# A minibinder against the toxin of a bacterial toxin-antitoxin system

Target toxin: MKYVDWDETKNKLLKRDRDVCFEDVMIAIDEGGALDLIPHPNQKKYPQQQIIVVNINGYAYLVPFVENNEAMFFKTIIPSRKATKKYLIQKS

Starting binder: QVDESIREIVRIFTEEELKSMLEWASDFIEAVEQGKASESARDILDEMKEFREALKEELKRVEQ

Here is the predicted structure of the unmutated complex.
């Protein structure tokens, strides 16, 4: 896995105000909880920007990030009811 | 209506971040609606719309 980074001020607000933070995302990916990778559909304007879908404690989160040759920079953590249904409840 | 958990997550952004994330989300939605998207991107369209609306609400609130 590439080096991972984030805004620590934002991460502290997530820890204070929410039950999830960027370390949880990193741990989930390391433990095989990455469920999908969704490129931003406007790659012309947003090259190297994608959304990783991660399982954290049985719920799916959308994590937008920017990637370069050295690192992934996590931008935020968005809870997703539809991704939870698609990836964690629904099987085909 | 916007999911309350999504409404809460946007409150951690600065005004500048709200503007940039609003543009990002709006461009995501536009590209999907123009047919430029994977199935996975289409499957999260409604949640991206909720995210955009939450960003708009928060931006209006902080500009007052």

All structures and changes in binding described here are computed predictions, not laboratory measurements.

## Helices 1 and 2

Trp24Met increases predicted affinity. In binder helix 2, the tryptophan lies against target His40, Tyr46, Ile51 and Pro64 and hydrogen-bonds to Gln49. Methionine nestles among target His40, Tyr46 and Gln49, keeping a backbone hydrogen bond to His40 and adding one to Tyr46. A slimmer, flexible side chain may let the helix seat more comfortably. This mutant becomes the template, the design on which further mutations are made.

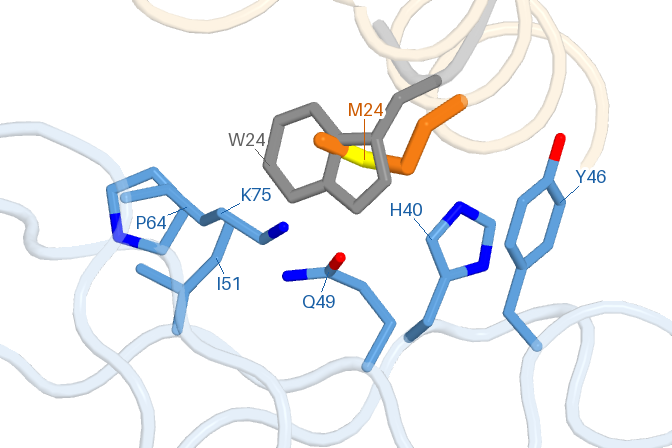
Trp24Met beside target His40, Tyr46 and Gln49, with the old side chain gray, the new one orange and target residues blue. Throughout, dashed lines are the polar contacts of just the one model drawn; the discussion ignores those that don't recur across predictions.

Glu23Ser leaves predicted affinity about the same, and the template stands. Serine gives up a salt bridge to target Lys45 but retains the backbone hydrogen bond to Tyr46, suggesting that the charge pair contributes little.

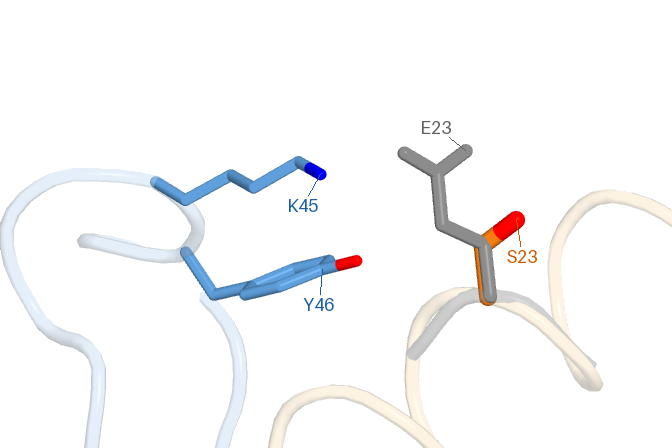
Glu23Ser with target Lys45 and Tyr46.

Glu8Thr, in helix 1, comes out level in the prediction and is not adopted. Threonine trades a salt bridge with target Arg18 for packing against both Asp17 and Arg18, apparently an even exchange.

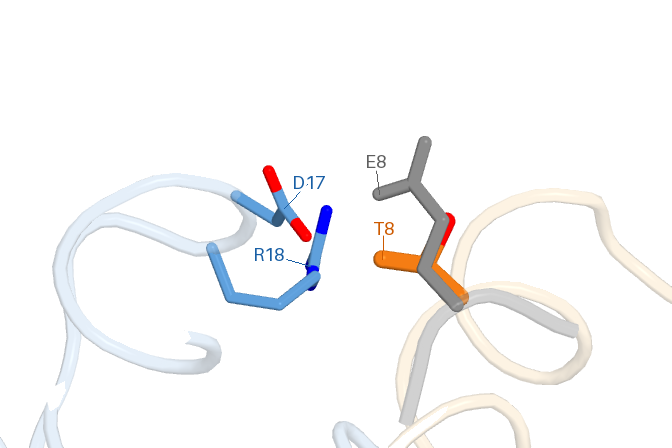
Glu8Thr with target Asp17 and Arg18.

## Helix 3, the loops and their neighbors

Ser5Asp + Val32Lys + Ile44Thr is a far poorer predicted binder. Asp5 gains a salt bridge to target Arg18, and Lys32 reaches target Pro41. In helix 3, however, Ile44 covers target Ile38, Ile51 and Leu62, whereas threonine touches only Ile38. A smaller, polar residue on this hydrophobic patch is a plausible cause, though it is not tested alone.

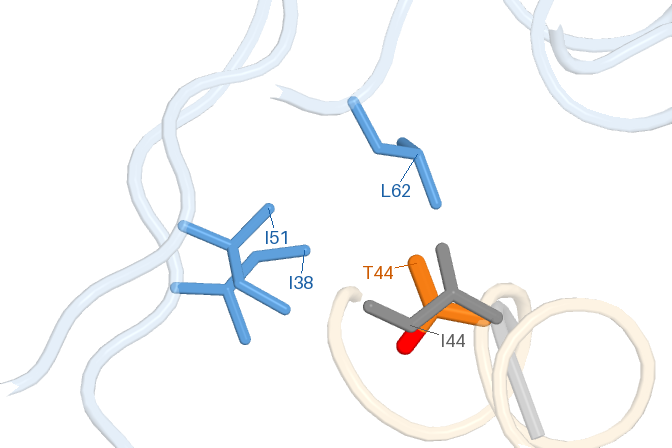
Ile44Thr with target Ile38, Ile51 and Leu62.

With Phe13Asp + Asp27Trp + Glu47His, predicted affinity decreases. Binder loop residue 13 exchanges packing against target Lys10, Lys75 and Thr76 for a salt bridge to Lys10. Trp27 rests on target Lys45 and Tyr46 without aspartate's salt bridge and hydrogen bond, while His47 keeps its bond to target Ser80 but leaves Lys82. Any of these losses could matter.

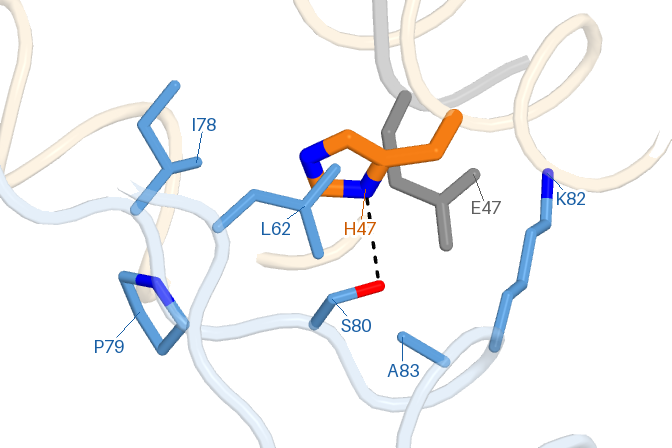
Glu47His with target Leu62, Ser80 and Lys82.

Ala37Leu comes out far behind in the prediction. Alanine, in the loop before helix 3, only grazes target Pro41, and leucine finds no stable contact. These local contacts do not explain so large a drop. Helix 1 contacts also shift, so the added bulk may disturb the binder's shape or placement.

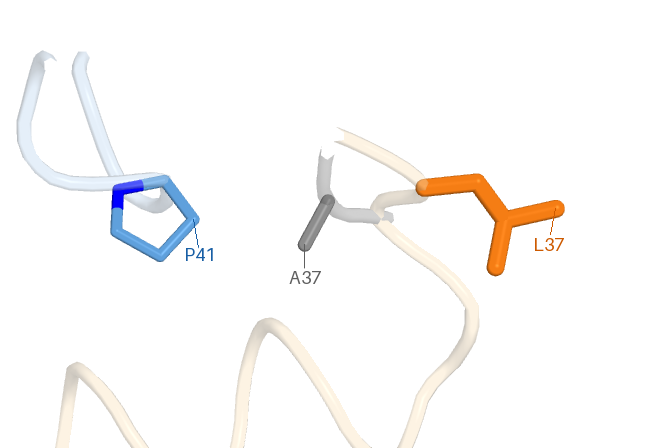
Ala37Leu with target Pro41.

Predicted affinity decreases sharply for Ala37Ile + Glu47His + Phe51Tyr. Ile37 does reach target Pro41, but His47 swaps target Lys82 for Ile78, and Tyr51 loses target Thr76 while staying on Ile78. The result fits a preference for a small residue at binder position 37, although the other mutations may share the cost.

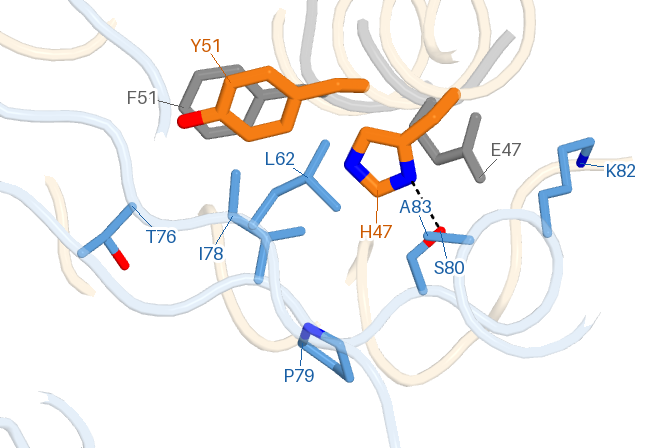
Glu47His and Phe51Tyr with target Thr76, Ile78, Ser80 and Lys82.

Ile9Gln + Asp46Glu + Glu47Asp is a poorer predicted binder. In helix 1, glutamine abandons isoleucine's contacts with target Leu14 and Arg18 for Ile77. Glu46 loses the salt bridge to target Lys82, and Asp47 also withdraws from that lysine while holding target Ser80. Weaker nonpolar packing and a looser grip on the lysine may both contribute.

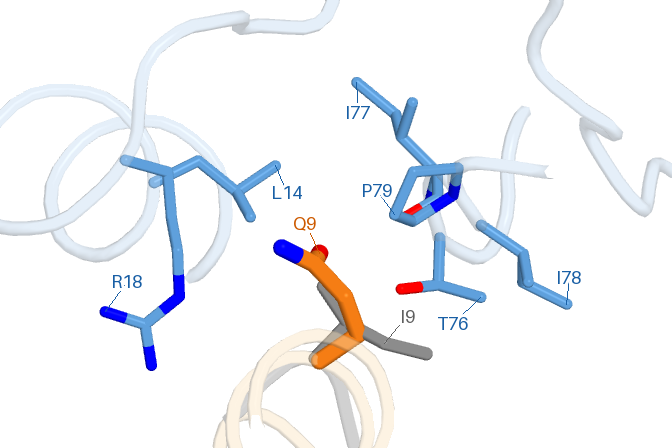
Ile9Gln with target Leu14, Arg18 and Ile77.

## Around the target's His40 loop

Met24Asp + Asp27Gln + Met48Trp falls far behind the template in the prediction. Asp24 adds hydrogen bonds to target His40 and Gln49 and a salt bridge to Lys75. Gln27 replaces its polar links to target Lys45 and Tyr46 with one to Asn42, and Trp48 spreads from target Ile51 onto Ile78. The new bonds may not repay the cost of stripping water from a charge at binder position 24.

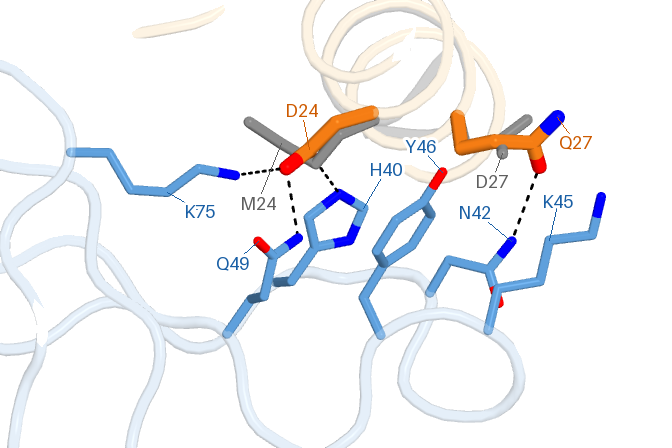
Met24Asp and Asp27Gln with target His40, Asn42, Lys45, Tyr46, Gln49 and Lys75.

Glu17Leu + Phe28Tyr + Ala41Leu is a much poorer predicted binder. In the template, Glu17 pairs with target Lys10, Phe28 sits against target Ile38, His40, Pro41 and Ile51, and Ala41 brushes target Ile38. The mutant cannot be placed reliably on the target, so there are no new contacts to explain the loss.

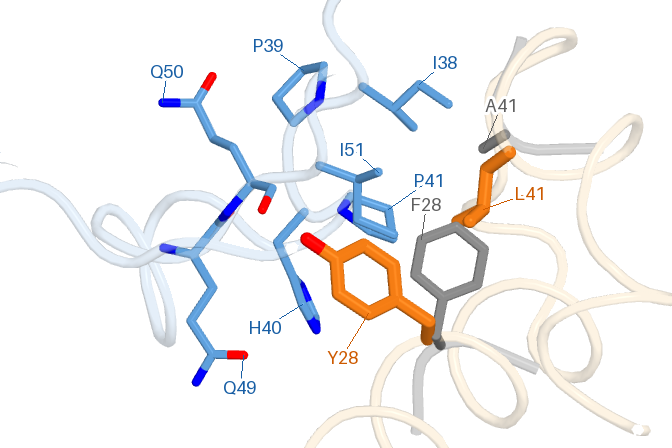
Phe28Tyr and Ala41Leu with target Ile38, His40, Pro41 and Ile51.

Ile12His + Glu23Arg + Phe28Trp comes out ahead in the prediction and becomes the template. His12 stays against target Leu13 and Leu14 and adds a hydrogen bond to Asp17. Arg23 loses the salt bridge to target Lys45 but preserves the backbone bond to Tyr46. Trp28 drops a backbone bond to target His40, yet its larger ring keeps phenylalanine's packing partners and adds target Pro39. Broader aromatic cover and the histidine's bond are both plausible contributors.

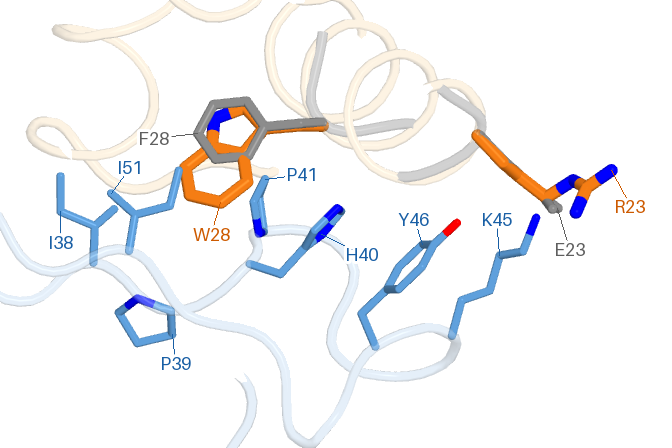
Phe28Trp and Glu23Arg with target Ile38, Pro39, His40, Pro41, Lys45 and Tyr46.

## The hydrophobic patch and its polar surroundings

Glu17Asp + Ile44Met + Phe51Arg greatly decreases predicted affinity. Asp17 maintains the salt bridge to target Lys10, and Met44 holds target Ile38 while trading Ile51 for Leu62. Arg51 only skims target Ile78, where phenylalanine packs. Putting a charge beside this nonpolar surface is a likely, though unisolated, penalty.

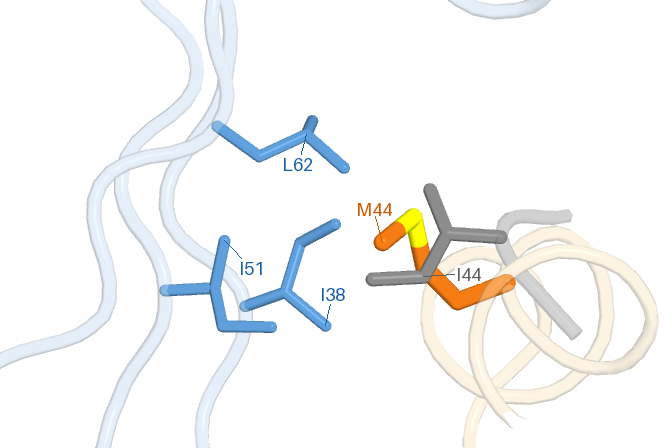
Ile44Met with target Ile38, Ile51 and Leu62.

Phe13Tyr + Glu17Met + Asp27Pro ends up far behind in the prediction. Tyr13 hydrogen-bonds to target Thr76 in place of packing against it and Lys10. Met17 touches target Thr9, Lys10 and Leu13 but cannot form a salt bridge. Pro27 loses the polar bonds to target Lys45 and Tyr46 and, lacking a backbone NH, may also distort helix 2.

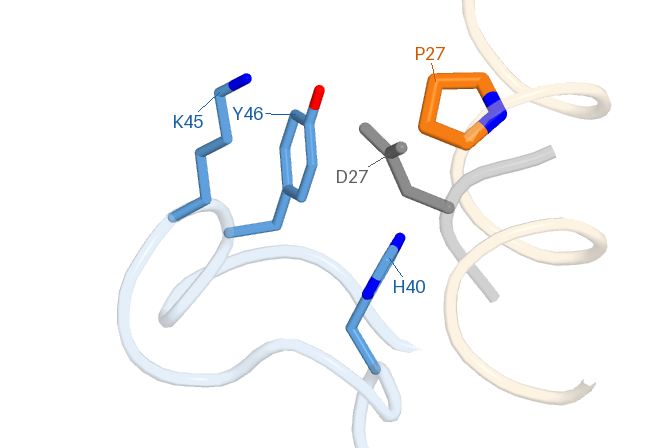
Asp27Pro with target His40, Lys45 and Tyr46.

Lys36Leu makes no appreciable difference to predicted affinity and is set aside. Either side chain in this binder loop scarcely meets target Pro41, so there appears to be little to gain or lose.

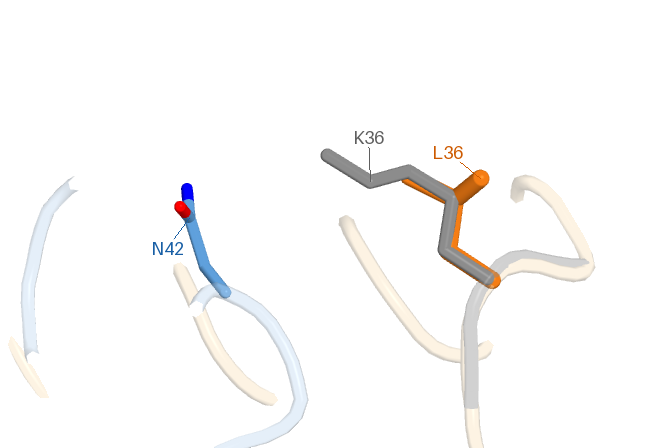
Lys36Leu with target Asn42.

Ser5Pro + Glu8Thr + Ala31Met roughly ties with the template in the prediction and is not kept. Pro5 leans on target Arg18, Thr8 again forgoes the salt bridge to that arginine, and Met31 extends from target Pro41 to Asn42. The extra packing brings no evident net benefit.

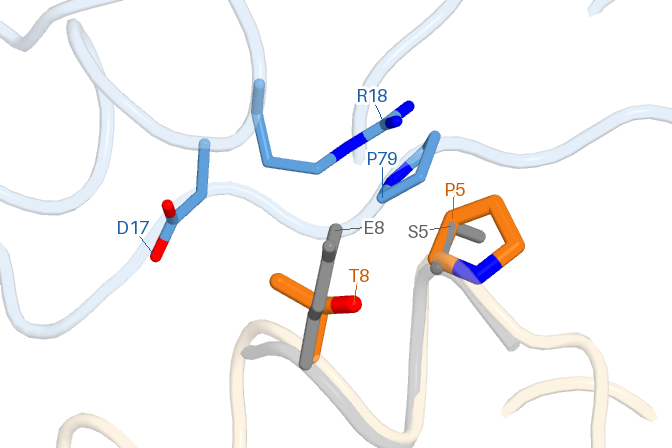
Glu8Thr and Ser5Pro with target Asp17, Arg18 and Pro79.

Glu8Thr + Ser40Lys + Glu47Asp is a better predicted binder and becomes the template. Thr8 removes a negative charge that now lies near target Asp17. Lys40 replaces serine's hydrogen bond to target Asp36 with a salt bridge and packing, while still touching Ile38. Asp47 preserves the contacts with target Leu62 and Ser80. Since Glu8Thr alone is neutral on an earlier template, the new charge pair is an attractive explanation, but no mutant isolates it.

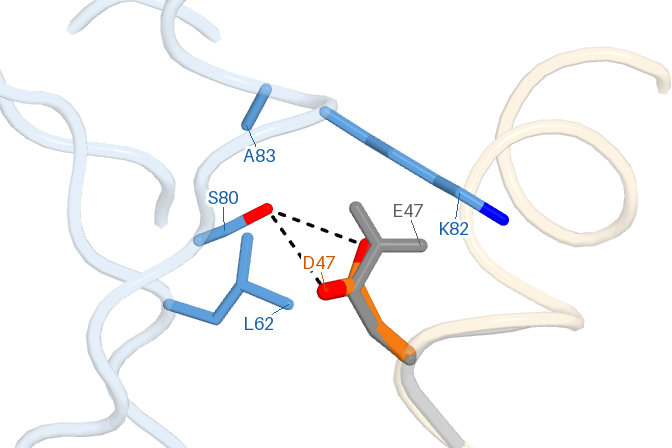
Glu47Asp with target Leu62, Ser80 and Lys82.

## The whole interface

This last template is the best design overall and a far better predicted binder than the start. It carries Glu8Thr + Ile12His + Glu23Arg + Trp24Met + Phe28Trp + Ser40Lys + Glu47Asp.

Final binder: QVDESIRTIVRHFTEEELKSMLRMASDWIEAVEQGKASEKARDILDDMKEFREALKEELKRVEQ

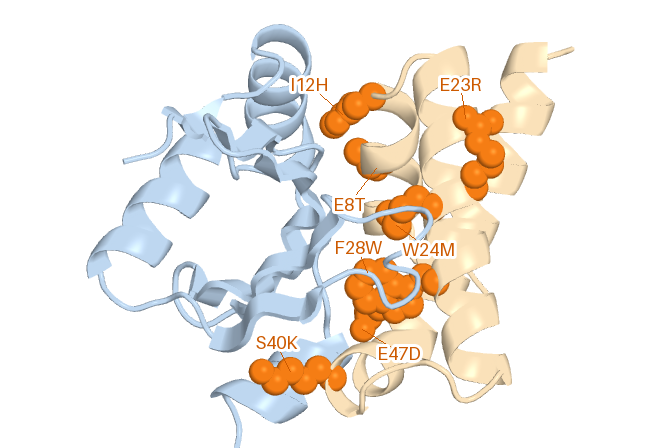
The final complex, with the target pale blue, the binder pale orange and side chains that differ from the start as orange spheres.

The predictions favor a nonpolar center. Binder position 24 suits a flexible methionine against target His40 and Tyr46, the only gain traced to a single mutation. The best design also places a large aromatic at 28 over target Ile38 to Pro41, isoleucine at 44 on target Ile38, Ile51 and Leu62, and hydrophobic residues at 9 and 51 on target Ile78. Binder Phe13 covers target Lys10 and Thr76.

Around this center, the favored design supplies polar partners: histidine at 12 for target Asp17, lysine at 40 for target Asp36, and acids at 17, 27, 43 and 46 for target Lys10, Lys45, Lys86 and Lys82. Either acid at 47 can hydrogen-bond to target Ser80, and binder positions 8, 23 and 36 tolerate the substitutions tried.

The predictions disfavor bulk at binder position 37. Less certainly, because the evidence comes from combined mutations, they also argue against polar or charged replacements at 9, 13, 24, 44 and 51, and against removing the acids at 17, 27 and 47.